The target is a bacterial PPC domain-containing protein.

Target sequence: MEHYLDAPSGTYLLVLRKGEELIEQLAGFAAAERMQGAWVDIVGGASAVTLGYYDPSAREYQWQEFTEPLEIVGARGDLAIIDGRPAWHIHGTFSRADYSVLGGHVKACTIGLTGEVLLTPRQRPLTRVYDEETGLKLLAQP

Starting minibinder sequence: SMTMSEVIFNGFQEFVKEFKESGDAEGAFEDQREIVKEQLQEAAEEMVENGEDEEEVEEEKKEALNGFYAAVLQVAEQYDIDMSEIIDPLMGQ

In silico complex, binder last:
């Protein structure tokens, strides 16, 4: 992965190479820069993605892996602190060769051609706290 | 010479590479942890030589190393590997 700081805006351009995994690369970058909050917006191409749907009545995720060429039409989300550790929360929309569309919570996304990430660091930390009503870790204001 | 940020980023990339090649997350972590600690020490020594406060540099070194540990835990969890028993005791040292 390559990264470039645009000093005037305080934003990063990240360029992911074929075979790199999106969540792994974002985790390593956030750790290296000691980020406690950020937003990302992502376009590119994937060769595999693991998508999740949260069933609110079962209080569990349903996961499915797709291994095929995909357009990353858009993936976006935030970095927040959960129990003192950074964690990414990303949702995405992916197009298949027949132009049908998949979407959901992104557990993993392997870059198939290139991945282009706009990363906007947040000056104030973001925090997520477990919510008993939903069974999810929800954003809490600092 | 490498900054602490560059040490952590490169060390994490090498961890991921070794883990995926070997299938051994613990072995990859142990190998890369030793290299990262050594390189952070070298970066810290250069910062002090350039006039930075020794106590502040030592604290930055500890925070950087904890960042590496947190990133390894996050990736291990993505692959359903629980490394918390190995790594949690190291955090904050």
């Amino acid at each position: 992965m390559e990264h470039y700081l645009d000093a005037p805006s305080g934003t990063y351009l990240l360029v992911l190479r074929k075979g790199e995994e999106l969540i792994e690369q974002l985790a390593g970058f956030a750790a290296a820069e000691r980020m406690q909050g950020a937003w990302v917006d992502i376009v590119g191409g994937a060769s595999a993605v693991t998508l999740g749907y949260y069933d609110p009545s079962a209080r569990e995720y349903q996961w499915q892996e797709f291994t095929e060429p995909l357009e990353i039409v858009g993936a976006r989300g935030d970095l927040a602190i959960i129990d003192g550790r950074p964690a990414w929360h990303i949702h995405g929309t992916f197009s298949r060769a027949d132009y049908s569309v998949l979407g959901g919570h992104v557990k993993a996304c392997t870059i198939g051609l290139t991945g282009e990430v706009l990363l906007t660091p947040r000056q104030r930390p973001l925090t997520r706290v477990y919510d008993e009503e939903t069974g999810l870790k929800l954003l809490a204001q600092p | 010479s490498m900054t602490m940020s560059e040490v952590i980023f490169n060390g994490f990339q090498e961890f991921v590479k070794e883990f995926k090649e070997s299938g051994d997350a613990e072995g990859a972590f142990e190998d890369q942890r030793e290299i990262v600690k050594e390189q952070l020490q070298e970066a810290a020594e250069e910062m002090v030589e350039n006039g930075e406060d020794e106590e502040e540099v030592e604290e930055e070194k500890k925070e950087a190393l904890n960042g590496f540990y947190a990133a390894v835990l996050q990736v291990a969890e993505q692959y359903d590997i629980d490394m918390s028993e190995i790594i949690d005791p190291l955090m904050g040292q």

Every structure and outcome here came from computer prediction, with nothing measured at the bench.

The first trial paired Q13R with D88E, and the model predicted impaired binding. Q13, in the binder's helix 1, had hydrogen-bonded to target Q25, whereas arginine found no stable partner. In helix 4, E88 preserved the salt bridge that D88 had made with target R85. Losing touch with Q25 was thus the likelier cause, and the starting sequence remained the working design.

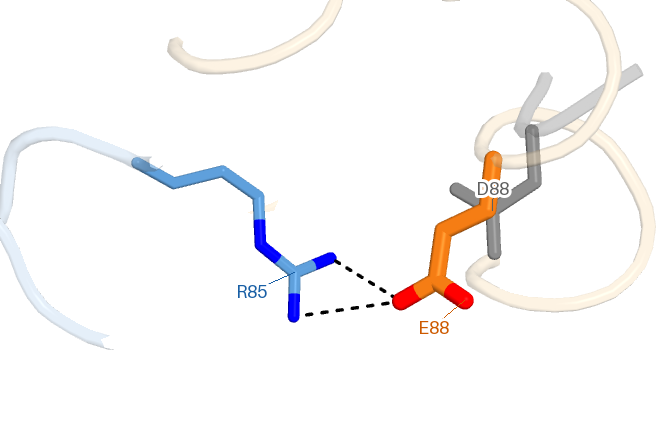
D88E beside target R85, with the old side chain in gray, the new one in orange and target residues in blue. The close-ups each come from a single predicted structure, whose polar contacts are dashed; the description keeps to bonds found in a majority of the models.

For E63Y with G67I, both in binder helix 3, the predicted verdict was much worse binding. E63 had formed a salt bridge with target R34, and G67 had just grazed target A31. After the swaps, the model could not place the binder with confidence. A branched side chain in place of glycine may have crowded the target helix, though the tyrosine could also have contributed. Both were dropped.

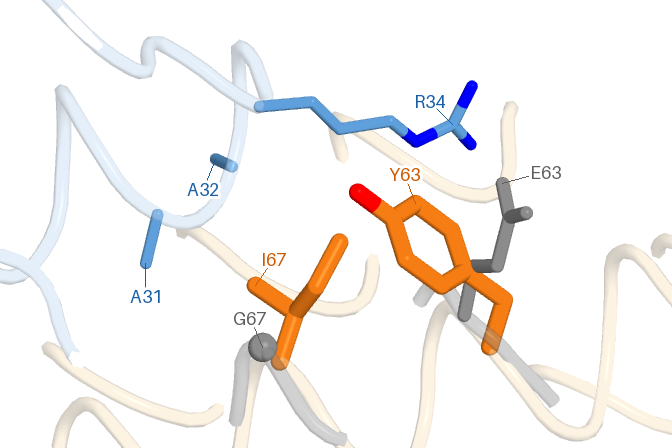
G67I and E63Y near target A31, A32 and R34.

E63W and Q78N, placed in the working design, shifted predicted binding unfavorably. Tryptophan gave up the salt bridge and only brushed target R34. Q78, also in helix 3, had lain against target I23 while hydrogen-bonding to target E21 and the backbone of target K107. Asparagine, one carbon shorter, kept only faint contact, suggesting that reach mattered here. The two losses could not be separated, and neither swap was kept.

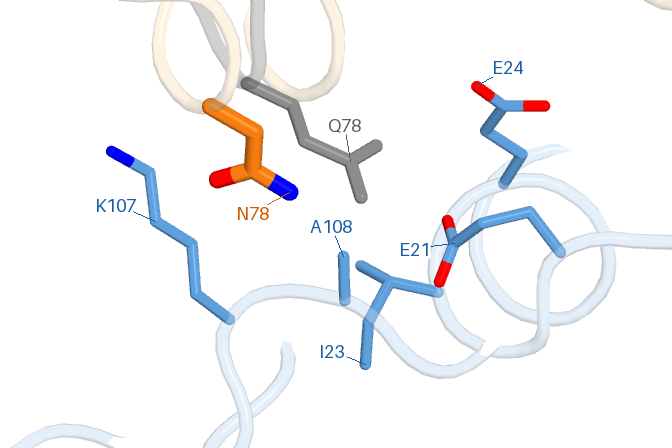
Q78N among target E21, I23, E24, K107 and A108.

The variant carrying E18I and A64L showed a gain in predicted affinity. Position 18, in helix 1, made no lasting target contact with either side chain. In helix 3, A64 had hardly reached target R34, but leucine nestled against both R34 and target A32. Binder A71 also settled onto target A27, while binder F9 left A32. Filling space with a nonpolar side chain was the plausible explanation, although leucine was not tested alone. Both swaps entered the working design.

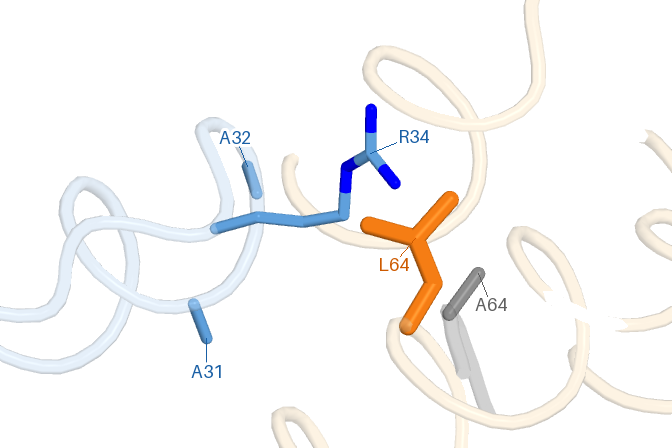
A64L next to target A31, A32 and R34.

With Y79D and D88S, the model predicted essentially unaltered binding. Binder Y79, in helix 3, lost its hydrogen bond to target E24, and serine at 88 could not maintain the salt bridge to target R85. Binder S5 also lost its bond to target E33, while binder F9 and F12 gained packing on the target helix. Either those polar contacts were worth little or the new packing offset them. The working design stayed as it was.

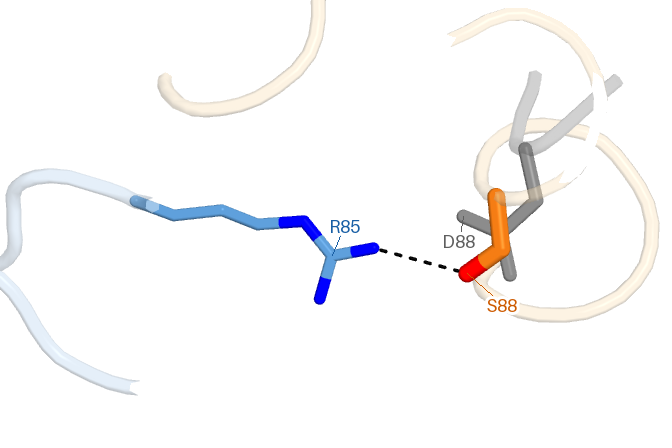
D88S beside target R85.

The verdict on F12H, in binder helix 1, was improved predicted binding. Phenylalanine had rested on target G28, where the lack of a side chain leaves the helix backbone exposed. Histidine kept that contact and added a hydrogen bond to the backbone of target E24, while binder Q74 gained packing on target A27. A compact ring with polar nitrogens seemed well suited to lying so close to backbone. This lone swap was carried forward.

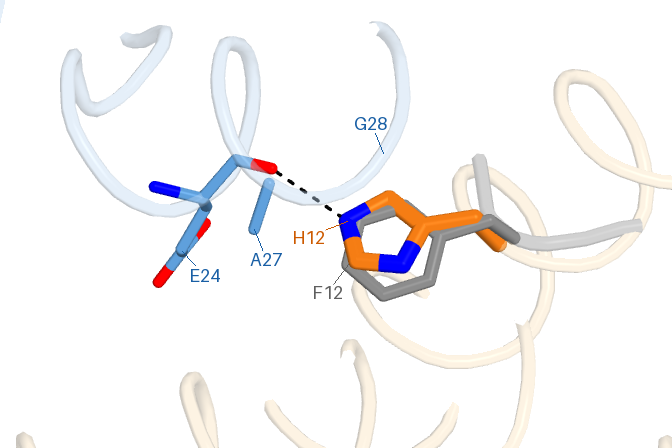
F12H against target E24, A27 and G28.

M91Y left predicted binding about where it was. Methionine, in a loop near the binder's C-terminus, had scarcely met target R85. Tyrosine both packed against that arginine and hydrogen-bonded to it. The added contacts brought no clear benefit, perhaps because a flexible end gains little from holding an exposed side chain, and the swap was not adopted.

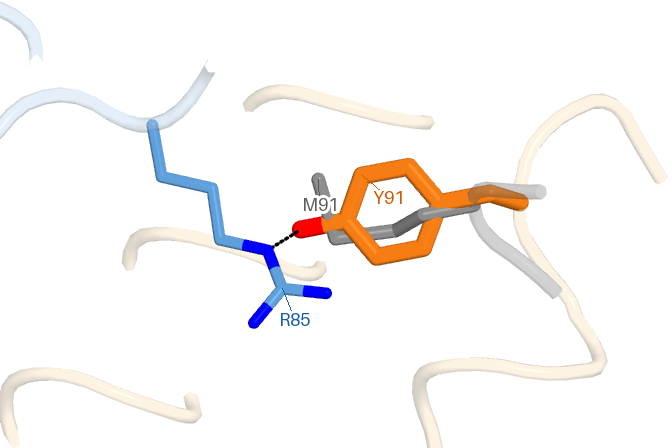
M91Y beside target R85.

Modelled together, V75F and Y79K in helix 3 gave a loss in affinity. Phenylalanine lay against target E24 as valine had, while lysine gave up tyrosine's hydrogen bond and hardly engaged E24 despite its opposite charge. Binder H12 also lost its bond to the E24 backbone, and binder Q74 came off target A27. Since Y79 had been replaced before without clear cost, suspicion fell on the bulky ring at 75 disturbing its neighbors. The pair was discarded.

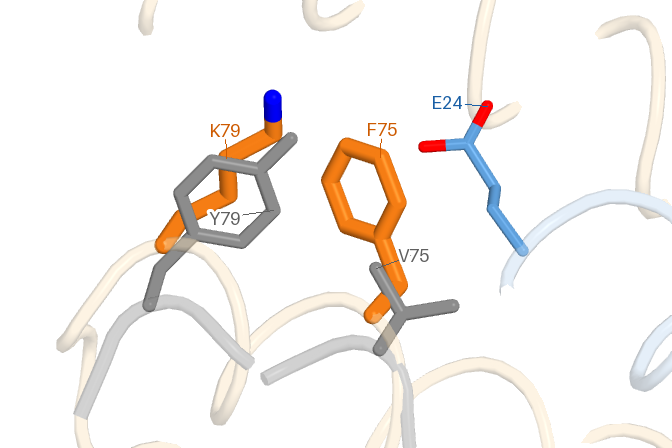
V75F and Y79K around target E24.

The model's prediction for E63A was little or no change in binding. Alanine removed the salt bridge to target R34, and the one from binder E60 disappeared too. Charge pairing with this target loop therefore seemed dispensable, as it often is where water competes for both partners. This also suggested that the earlier setbacks involving position 63 came from added bulk or from the accompanying swaps. The working design kept E63.

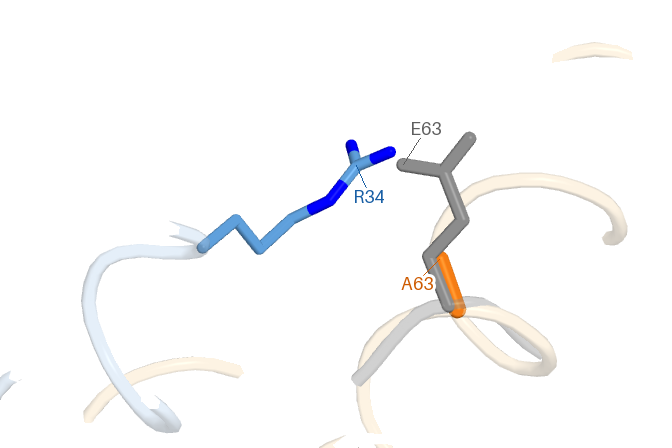
E63A next to target R34.

For Q74R with V75F, predicted binding worsened. Q74, in helix 3, had packed on target A27. Arginine instead hydrogen-bonded to the backbone of target I82, R85 and P86 and leaned on target A87, but brought its positive charge close to that of R85. F75 still lay on target E24, and binder H12 again lost its bond to that residue's backbone. Binder A71 also left target A27, and binder Q78 released target E21. Repulsion, crowding or both may have outweighed the new contacts, and neither swap was retained.

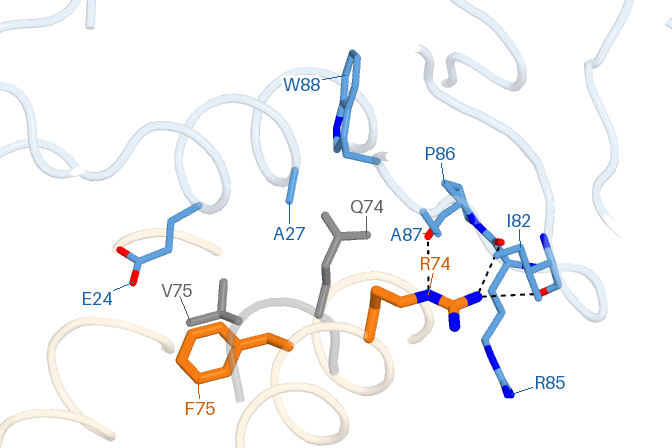
Q74R and V75F with target E24, A27, I82, R85, P86, A87 and W88.

Placing L73I in the working design made no clear difference to predicted binding. Both side chains packed against target R85 from helix 3. The arginine's long hydrocarbon stem apparently accepted either shape of nonpolar partner, and leucine stayed.

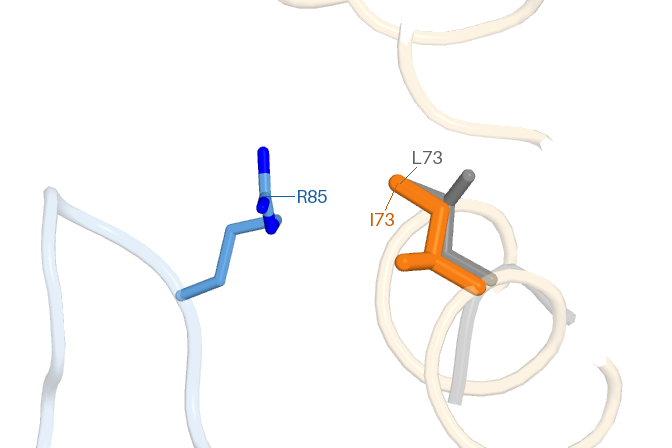
L73I against target R85.

The variant with I8V and D88E had about the same predicted affinity as the working design. In helix 1, the smaller valine still covered target A31 and A32, and E88 again kept the salt bridge to target R85. Neither was adopted, but the apparent tolerance for D88E strengthened the case against Q13R in the first trial.

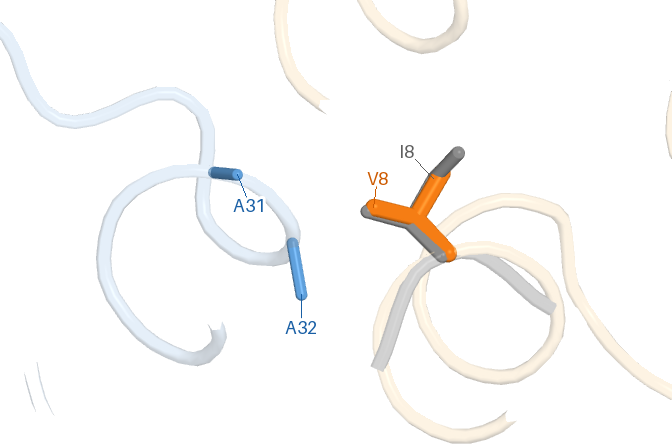
I8V over target A31 and A32.

E63S returned a prediction of largely unaltered binding. Serine exchanged the salt bridge with target R34 for a hydrogen bond. Glutamate, alanine and serine had now performed alike, implying that this position needed no charge. E63 remained in place.

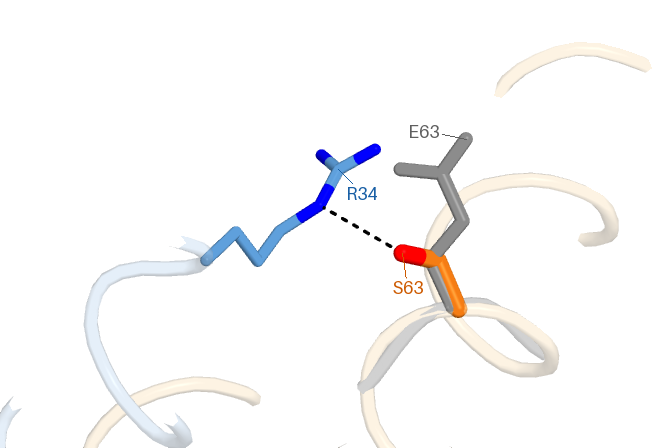
E63S next to target R34.

The predicted verdict on Q13M with L73I was improved binding. Methionine traded glutamine's hydrogen bond to target Q25 for packing against it, while I73 stayed on target R85. Binder Q74 moved from target A27 to A87 and W88, hydrogen-bonding to the W88 backbone, and binder Y79 lost its bond to target E24. Because L73I alone had been neutral in the same working design, methionine probably supplied the gain. Its flexible, nonpolar chain could cover Q25, which arginine had failed to engage. Both swaps were carried forward.

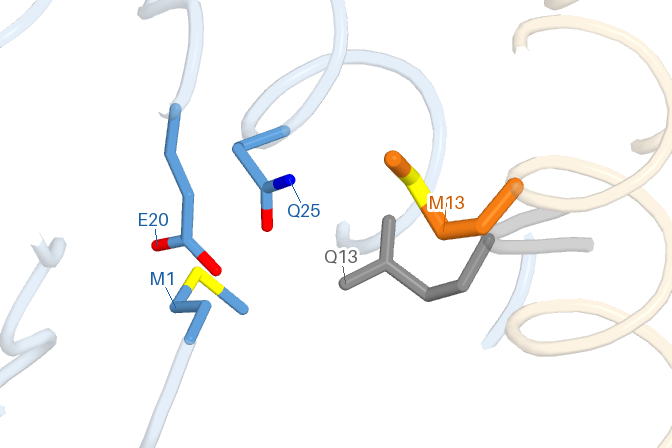
Q13M near target M1, E20 and Q25.

H12Y and A70Q together moved predicted binding in an unfavorable direction. By now, H12 hydrogen-bonded to the backbone of target E24 and G28 and packed on target A27 and G28. Tyrosine kept the E24 bond and the G28 packing, but lost the G28 bond and the A27 contact. In helix 3, Q70 reached the backbone of target G84 and lay on target P86, which alanine had only skimmed. Meanwhile, binder A71 and Q74 lost packing. Either larger side chain might have eased the surfaces apart, and both were set aside.

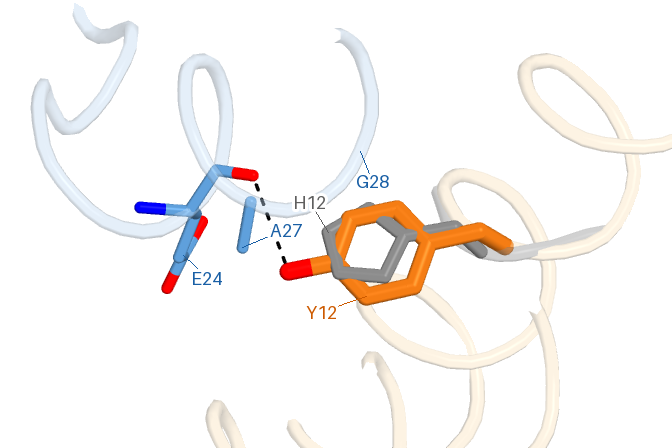
H12Y against target E24, A27 and G28.

Modelled against the target, S84E gave no appreciable change in affinity. Serine, in helix 4, had made only glancing contact with target R85, whereas glutamate packed on it and formed a salt bridge. As with M91Y, extra contact with this arginine earned little, possibly because binder I73 and D88 already engaged it. The swap was left out.

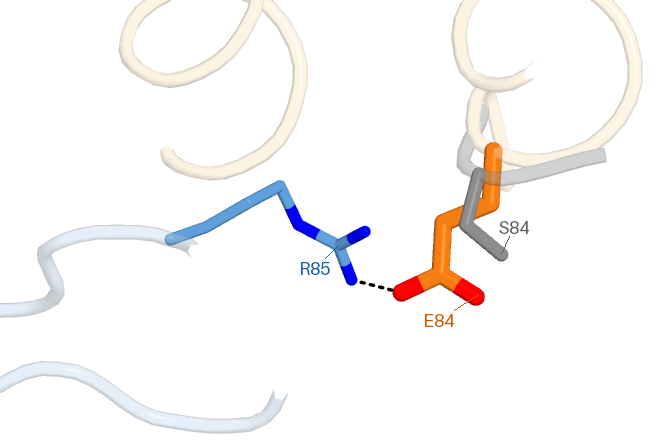
S84E beside target R85.

For I8L, the model predicted much the same binding. Leucine covered target A31 and A32 as isoleucine had, although binder H12 lost its packing on target A27 and binder Q74 its bond to the target W88 backbone. This small nonpolar patch seemed to accept isoleucine, valine and leucine alike, and I8 was retained.

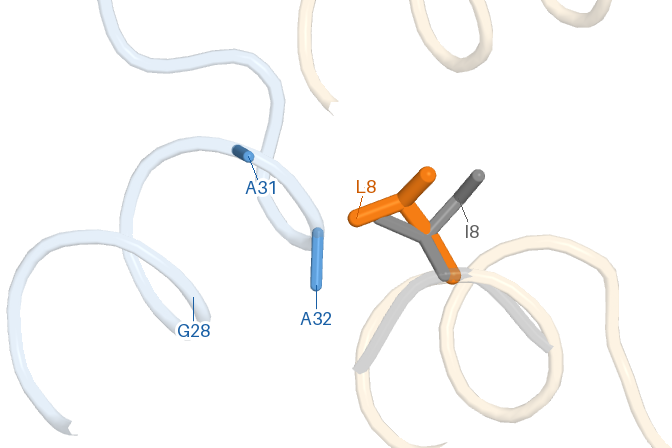
I8L over target G28, A31 and A32.

The best design overall carried F12H, Q13M, E18I, A64L and L73I. It was predicted to bind far better than the starting sequence, with a confidently modelled interface.

Final sequence: SMTMSEVIFNGHMEFVKIFKESGDAEGAFEDQREIVKEQLQEAAEEMVENGEDEEEVEEEKKELLNGFYAAVIQVAEQYDIDMSEIIDPLMGQ

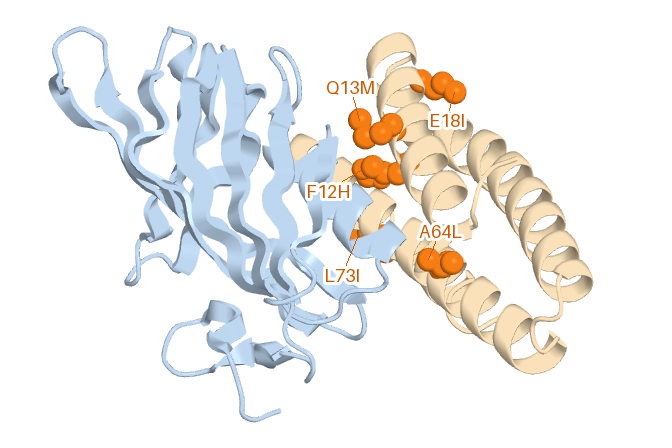
The whole final complex, with the target in pale blue, the binder in pale orange and the side chains that differ from the start as orange spheres.

The predictions favor a binder whose helices 1 and 3 fit closely against the target helix running from I23 to E33. At binder position 12, they favor histidine, which lay over target G28 and hydrogen-bonded to the exposed backbone. They also point to methionine at 13 against target Q25, leucine at 64 against target A32 and R34, and an aliphatic side chain at 8 over target A31 and A32. Binder S5 and F9 completed this face, though neither was varied.

Toward the target's strands, the predictions support keeping glutamine at binder positions 74 and 78, where it combined packing with bonds to the backbone of target W88 and K107, respectively. Either leucine or isoleucine served at 73. Salt bridges to target R34 and R85 appeared less important, since removing or adding them could leave predicted binding steady.

The changes to avoid are bulk at binder positions 63, 67 and 75, arginine at 13 or 74, a shorter side chain at 78, and larger ones at 12 and 70. Each was tried only alongside another swap, so individual blame remains uncertain. Overall, the predictions favor snug packing and backbone hydrogen bonds along the target helix over extra contacts with its arginines.